# Designing a minibinder against UPF0102 protein DCW38_05820

The target is UPF0102 protein DCW38_05820, from Bacteria candidate phyla.

Target sequence: MSTKTIGDKGENDASLFLKKRGFFVLERNFRAGRGGEIDIVCRKEETIVFVEVKLRKSFTKGNPRESVTSFKIKRMIFAAKCYLNIHREFSDMNYRFDFIGISYDKDTPKIDYIENIIESSEF

Starting binder sequence: QREIDFDGGSREDLLKYYIELFGLLFEDFIKELAKAGPEDREEIIQEYHEDFIEIAQSFIEVLQQ

The two are predicted to dock like this:
Amino acid sequence: MSTKTIGDKGENDASLFLKKRGFFVLERNFRAGRGGEIDIVCRKEETIVFVEVKLRKSFTKGNPRESVTSFKIKRMIFAAKCYLNIHREFSDMNYRFDFIGISYDKDTPKIDYIENIIESSEF
Amino acid sequence: QREIDFDGGSREDLLKYYIELFGLLFEDFIKELAKAGPEDREEIIQEYHEDFIEIAQSFIEVLQQ
């Protein structure tokens, strides 16, 4: 099974996880040229949520939040600003950044969901 | 997936952006190596390898505009 196919399964499971929790998925794999990217853009009520999805080899140790590096945060912020500039209909909405870490026990996903991984002051 | 046009500022602003990205990537890479045991180092190098190449290519593309 290719790395691409495994990554697609992880994003599909993350998308399903979000939908079950009342989020509406707006876009997947949004790219701001080569400057940044967002794995999933979704909304719930008046909040736009930009989601990073990370496929993990193991769910046993480590703080999953440590998987979101300053490099990835800067790329996410770049891409989110681009997305909001294009979708000006969302200008009055709140927005935040969330993280989903996924690992598999055989075919069963184990999900770590972390809300608000980027402080608003970092904008 | 849709690629959306970005009004990302001047060429100079993009160059500064990529310079800062490279610094952040390098710092994260060194921190991960310092935490890693010997058996994990090659894997960490491979994980960061793609990101280093992508940033370098992006930076060069901006320079060539």

Nothing here has been measured: all structures and effects on binding are computed predictions.

## 1. F6Y/Y17F/L21V/K35W

The edits F6Y/Y17F/L21V/K35W are made to the starting binder, and the predicted outcome is a large decline in binding. In the binder's first helix, F17 lacks the hydroxyl of Y17 and loses its hydrogen bond to the backbone of target G35. V21 still meets target F71, K74 and R75, with a smaller side chain.

The binder shifts, loop residue 6 trading target F78 for A32, C82 and I86, while W35 settles against target N63 and P64. The lost bond and reduced bulk may outweigh these new contacts. The starting design remains the template, the best design so far and the one that receives the next edits.

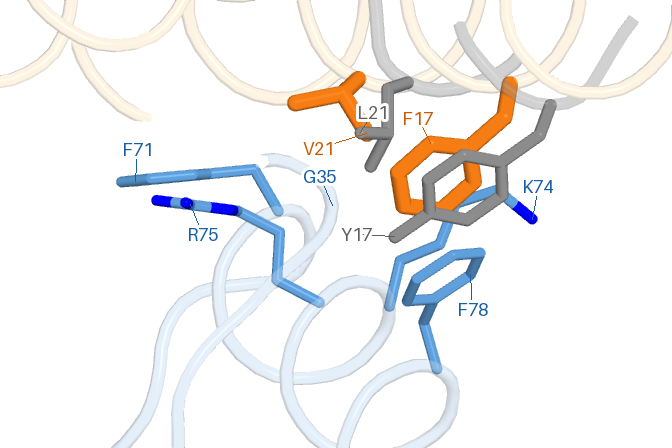
Y17F/L21V near target G35, F71, K74, R75 and F78, with old side chains gray, new ones orange and target residues blue. Each close-up shows one of several predicted models, with close polar atoms joined by dashes; the text counts only contacts that most of the models share.

## 2. D28E

In this variant, D28E is predicted to make the binder stickier toward the target. Binder D28, in the first helix, hydrogen-bonds to target T69 and the backbone of F71. Glutamate keeps only the T69 interaction, and as the binder moves, its E54 loses a salt bridge to target R75. The longer side chain may let the helix sit more comfortably, though the contacts alone do not explain the gain. E28 joins the template.

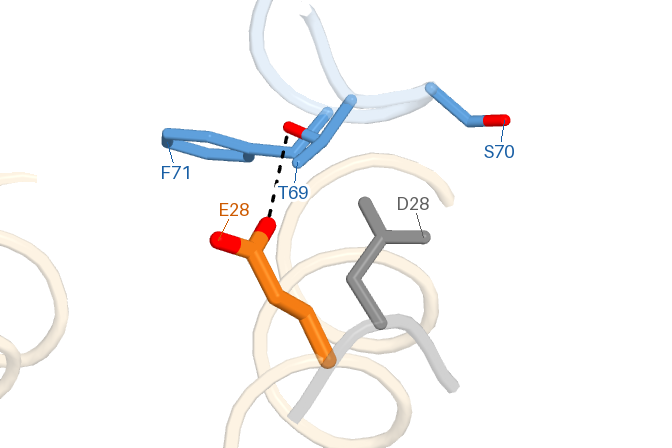
D28E beside target T69, S70 and F71.

## 3. Y18E

The prediction for Y18E is a setback. Binder Y18, in the first helix, lies against target G35 and hydrogen-bonds to its backbone, whereas glutamate hardly reaches it. Glycine leaves the backbone open to a flat ring, and a flexible, charged side chain is probably a poor cover for it. The template keeps Y18.

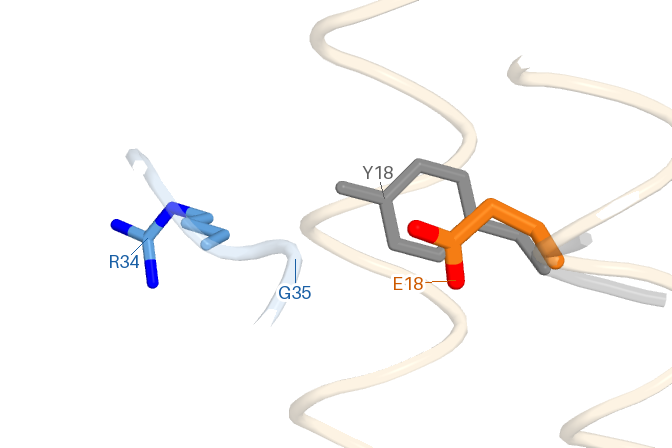
Y18E beside target R34 and G35.

## 4. L21F/E28L

If L21F/E28L is tested, it is expected to come out far behind the template. Binder L21 normally nestles among target F71, K74 and R75, and E28 bonds to target T69. The variant cannot be placed reliably, so its contacts are unknown. Phenylalanine may crowd the first site, and a leucine side chain cannot hydrogen-bond at the second. Neither edit is kept.

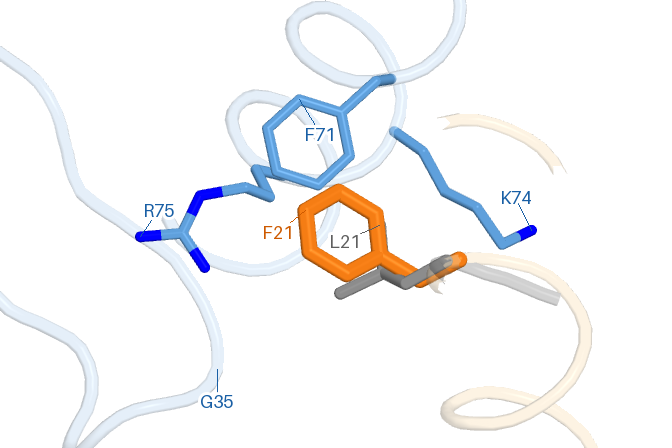
L21F, superimposed on the template's pose, near target G35, F71, K74 and R75.

## 5. E54T

Introduce E54T and predicted binding falls sharply. Binder E54, in the second helix, only grazes target R34 and R75, and threonine makes no lasting contact. The binder also shifts, and its Y18 comes away from target G35. Negative charge near the arginines may matter even without close contact, or the β-branched threonine may unsettle the helix. E54 stays.

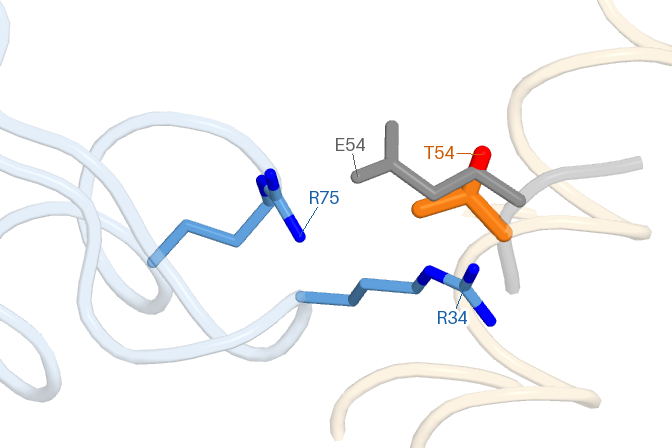
E54T near target R34 and R75.

## 6. E3D/Y17N/E43D/E54Q

The binder receives E3D/Y17N/E43D/E54Q, and the computed outcome is a steep decline. No trustworthy arrangement of the complex emerges. In the template, Y17 spans target G35, K74 and F78, while the other edited residues touch the target lightly at most. Losing that ring is a plausible cause, as is neutralizing binder E54, but their effects cannot be separated. The template is unchanged.

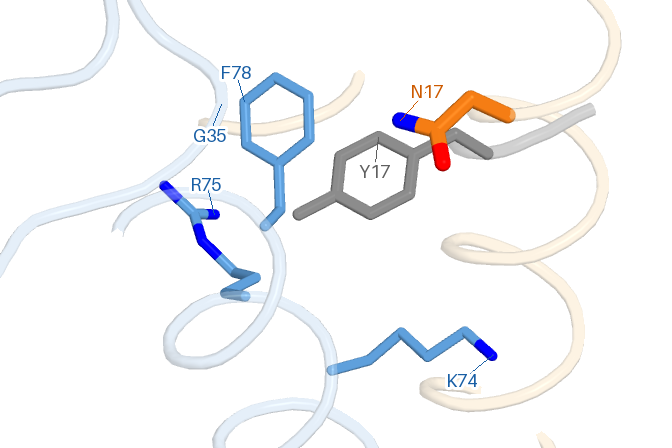
Y17N near target G35, K74, R75 and F78.

## 7. L14F/E28D

As modelled, L14F/E28D renders the binder much less sticky. In the first helix, L14 rests on target F78, a contact the bulkier F14 fails to hold. D28 bonds to the backbone of target S70 and F71. Binder E54 regains its salt bridge to target R75, but Y18 leaves target G35. Undoing the favorable edit of variant 2 probably contributes, and F14 may add to the cost. Both edits are dropped.

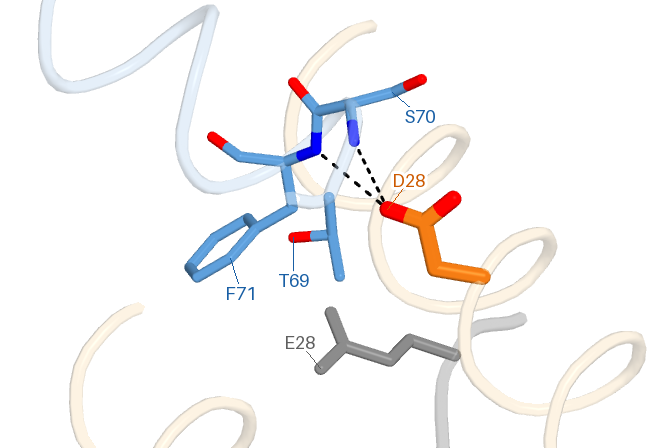
E28D beside target T69, S70 and F71.

## 8. L25Y/E28S

L25Y/E28S amounts to a predicted setback. Y25, in the binder's first helix, touches target F71 as leucine does, while S28 lies against target T69 and F71 without the hydrogen bond to T69. The binder repositions, forming salt bridges from its E47 and D51 to target K54 and K72, but its Y18 no longer lies snugly on target G35. The new charge pairs apparently do not repay the losses, and the template stands.

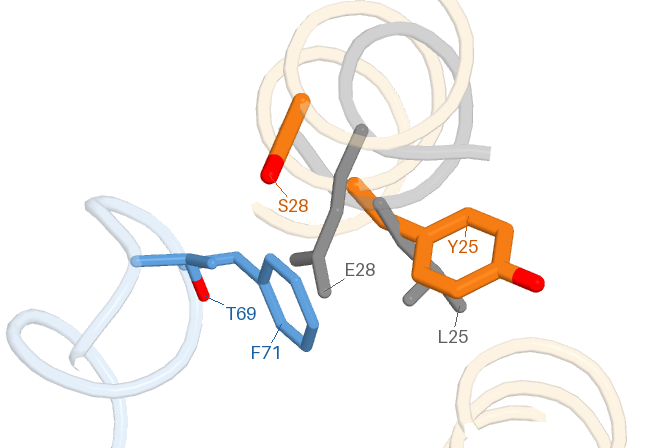
L25Y/E28S beside target T69 and F71.

## 9. D7P/Q57L

Put to the test, D7P/Q57L is expected to finish ahead of the template. In the binder's loop, D7 touches target N85, whereas P7 sits against K81 and C82 on the same target helix. Proline offers a nonpolar ring and may stiffen the loop. Binder residue 57, in the second helix, only brushes target R34 before and after, but E54 gains a salt bridge to that arginine as the binder shifts. Either edit could be responsible, and both are carried forward.

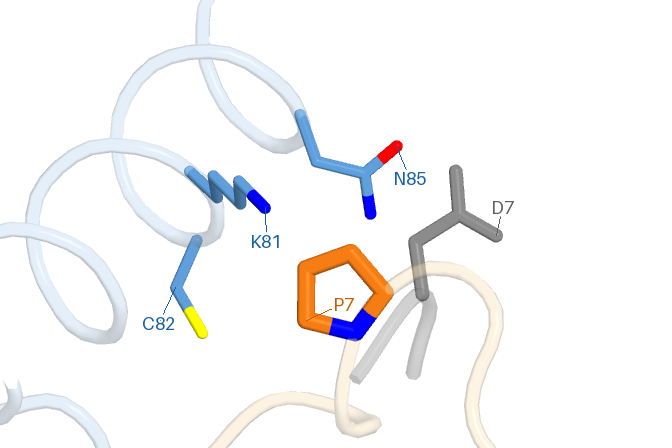
D7P near target K81, C82 and N85.

## 10. Q64N

Introduce Q64N and there is essentially no shift in predicted binding. Position 64 lies at the end of the binder's second helix, where neither amide side chain engages the target, so shortening it probably matters little. The template retains Q64.

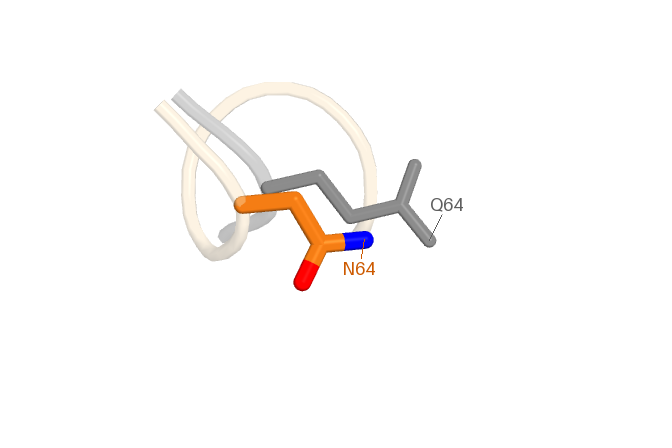
Q64N, with no target residue near enough to draw.

## 11. R2P/R11K

The edits R2P/R11K are made, and modelled binding stays about the same. Binder position 2 is in the opening loop and position 11 in the first helix. Although the pose moves, neither holds a target contact before or after, which fits the neutral result. Neither edit is adopted.

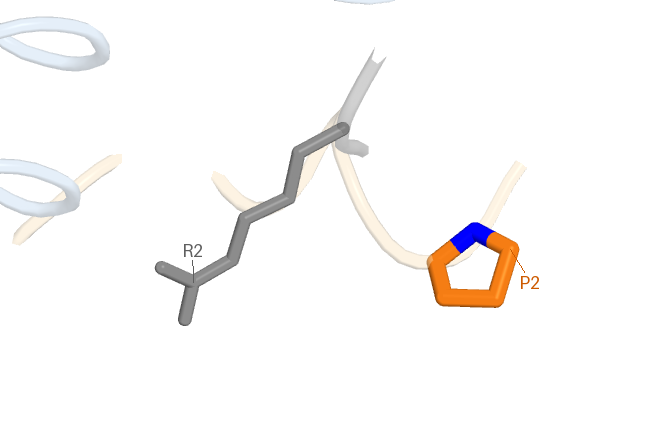
R2P, with the old binder superimposed on the new pose and no target residue near enough to draw.

## 12. E28T/S58H

E28T/S58H leaves the binder far less sticky in the prediction. Template E28 bonds to target T69, and S58, in the second helix, lies against target R34. The variant's placement is too uncertain to show what replaces these contacts. Threonine may lack glutamate's reach, and histidine may crowd the arginine. Both edits are discarded.

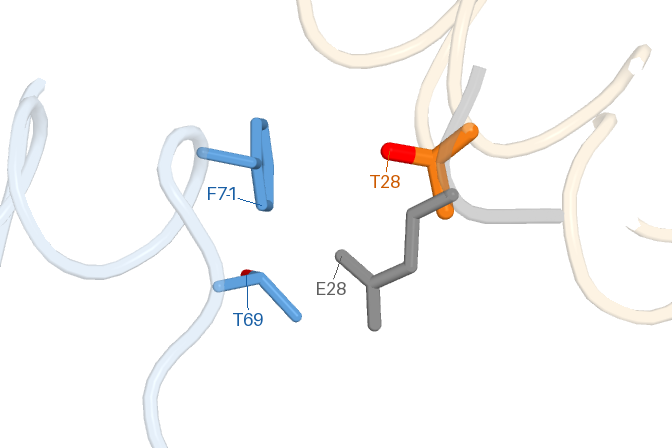
E28T near target T69 and F71.

## 13. L24N

The computed verdict on L24N is a major setback. Binder L24, in the first helix, fits against target S70, F71 and K74, and asparagine keeps none of this. The binder shifts, also separating its P7 from target C82 and its Y17 from target K74. A phenyl ring and the carbon stem of a lysine offer a greasy surface, which likely suits leucine much better than a polar amide. L24 stays.

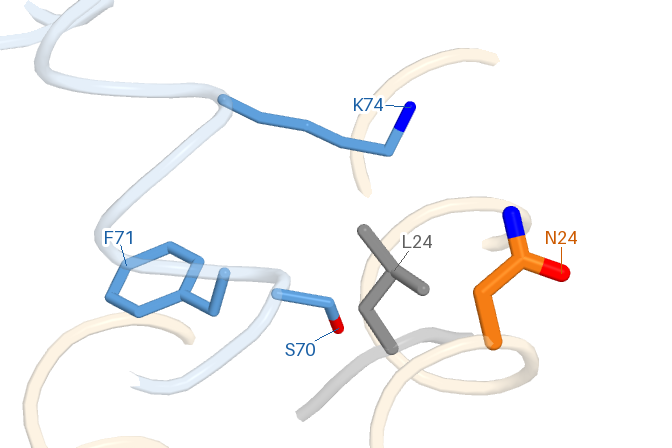
L24N beside target S70, F71 and K74.

## 14. G9F/S58G

If G9F/S58G is tested, the prediction puts it ahead of the template. Binder G9, in the loop, has no stable contact, whereas F9 reaches target F78, K81 and C82. G58 largely lets go of target R34, but binder L57 now leans on it. Binder P7 slides from target K81 and C82 to N85, bonding to it through the proline's backbone. Burying the new ring is the likeliest source of the gain, although it is not tested alone. Both edits enter the template.

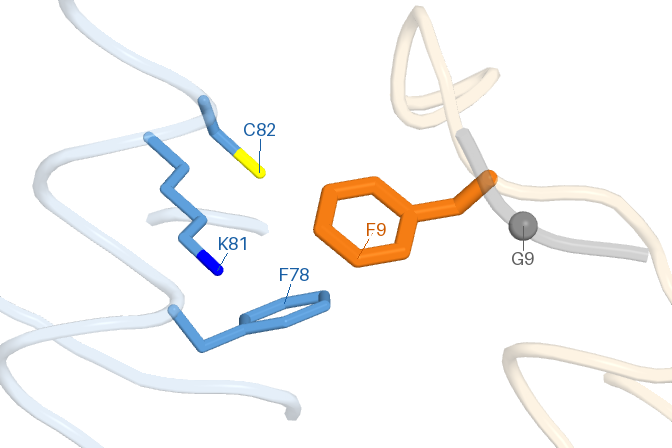
G9F beside target F78, K81 and C82.

## 15. Q1S/F6Y/Y18F/I55V

Introduce Q1S/F6Y/Y18F/I55V and what you get is improved predicted binding. Binder Y6 keeps phenylalanine's contacts with target A32, G33 and F78 and adds a hydrogen bond to the backbone of R34. F18 gives up its bond to target G35 but covers both R34 and G35. Read alongside variant 3, this suggests that the ring matters more than the hydroxyl at position 18.

V55, in the second helix, still touches target F71, and S1 stays clear of the interface. All four edits are kept. F6Y also appears in variant 1, a reminder that a group's result does not judge each member.

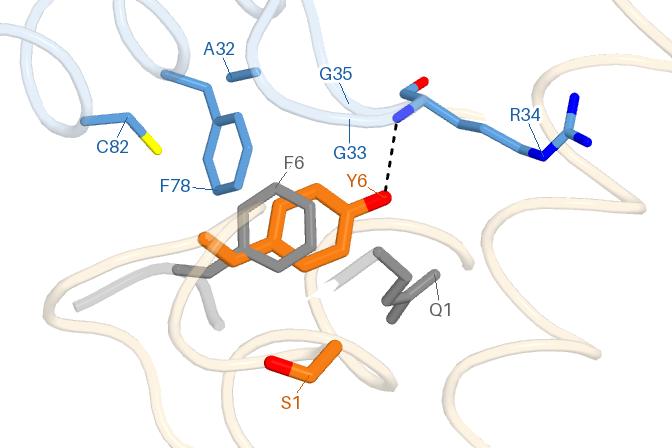
F6Y and Q1S, shown with target A32, G33, R34, G35, F78 and C82.

## 16. P7M/L21S/E54K/E61Y

With P7M/L21S/E54K/E61Y applied, the expected outcome for binding is a decline. Binder M7 preserves most of proline's contacts, but the small S21 keeps only target F71, losing K74 and R75. In the second helix, E54 pairs with target R31 and R34, and E61 with R34. K54 instead puts positive charge near target R75, and Y61 finds no steady partner. Poorer packing and charge matching probably both contribute. The edits are set aside.

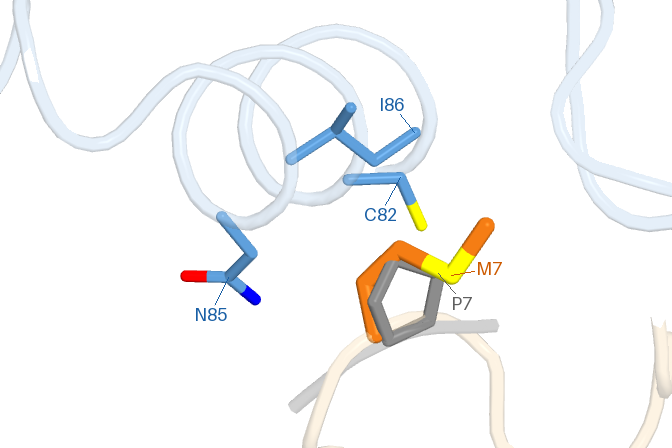
P7M beside target C82, N85 and I86.

## 17. Y6R/E20Q/L21Y/L57F

Y6R/E20Q/L21Y/L57F is computed to make the binder far less sticky. With no dependable pose, only the old contacts offer clues. Arginine replaces the Y6 ring beside positively charged target R34, and glutamine removes the charge that pairs first-helix E20 with target K74. Larger rings replace L21, against target F71, K74 and R75, and L57, against target R34. Repulsion, lost attraction or crowding could each be at work. None of these edits is kept.

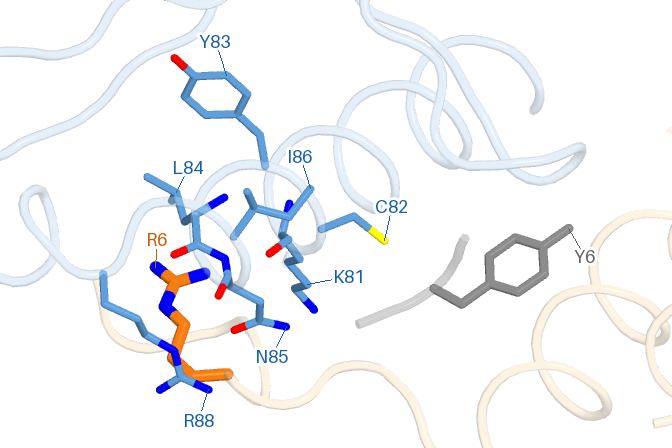
Y6R, superimposed on the template's pose, with target K81 through I86 and R88.

## 18. Y6N/E61A

In sum, Y6N/E61A is a modelled setback. Binder N6 loses tyrosine's hold on target A32, G33 and F78 and its bond to the R34 backbone. A61 gives up the salt bridge to the same arginine. Both shorter side chains withdraw from this part of the target, so either could explain the decline. The template keeps Y6 and E61.

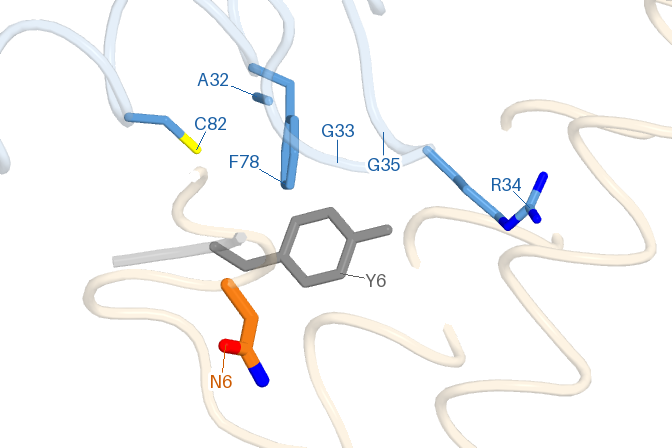
Y6N near target A32 through G35, F78 and C82.

## 19. Y6F/L25S

If Y6F/L25S is tested, it is predicted to trail the template. Binder F6 retains the ring contacts but cannot bond to the backbone of target R34. S25 still touches target F71, with less nonpolar surface, and nearby binder E28 loses its hydrogen bond to target T69. The result fits a useful hydroxyl at position 6, though L25S could also account for it. Neither edit is retained.

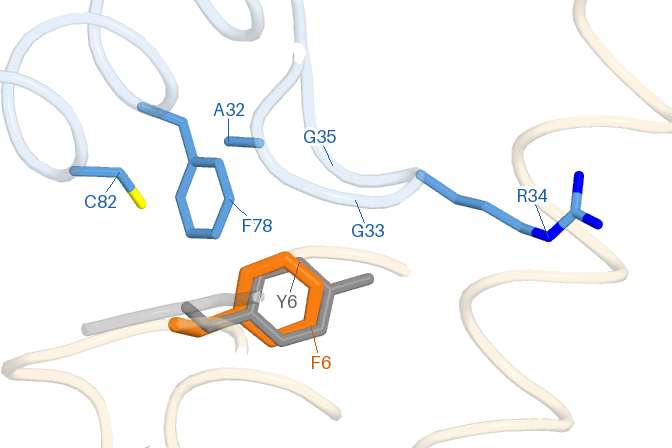
Y6F near target A32 through G35, F78 and C82.

## What the target wants from a binder

The best design overall is variant 15, which carries Q1S/F6Y/D7P/G9F/Y18F/D28E/I55V/Q57L/S58G. It is predicted to bind far better than the starting design, through a confidently modelled interface.

Final sequence: SREIDYPGFSREDLLKYFIELFGLLFEEFIKELAKAGPEDREEIIQEYHEDFIEVALGFIEVLQQ

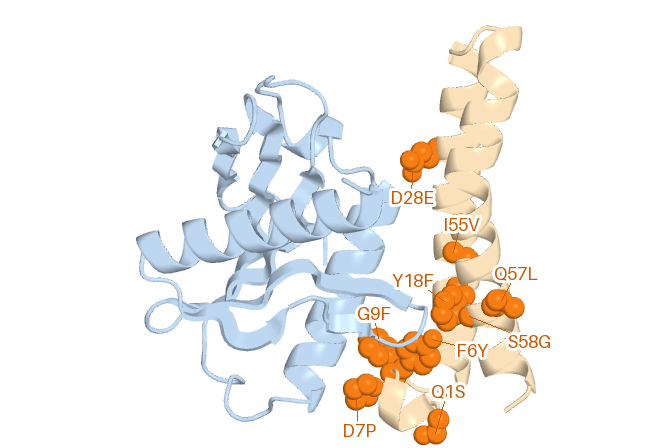
The final complex, with the target pale blue, the binder pale orange and side chains that differ from the start as orange spheres.

The predictions favor a nonpolar face against the target helix bearing F71 and F78. Binder L21, L24, L25 and V55 surround the former, while L14 and Y17 meet the latter. L24 has the most direct support, and every combination that shrinks or enlarges L21 fares worse. In the binder's loop, the favored combinations extend this face with tyrosine at 6, proline at 7 and phenylalanine at 9. Over target G35, they favor rings at binder positions 17 and 18, with a hydrogen-bonding tyrosine at 17.

Around this core, the predictions favor glutamates: binder E28 reaching target T69, E54 near target R31 and R34, and, less certainly, E20 and E61 pairing with target K74 and R34. They argue against small polar residues in the nonpolar face, charge in place of the ring at 18, shorter side chains at 28, and removing negative charge beside the target's arginines.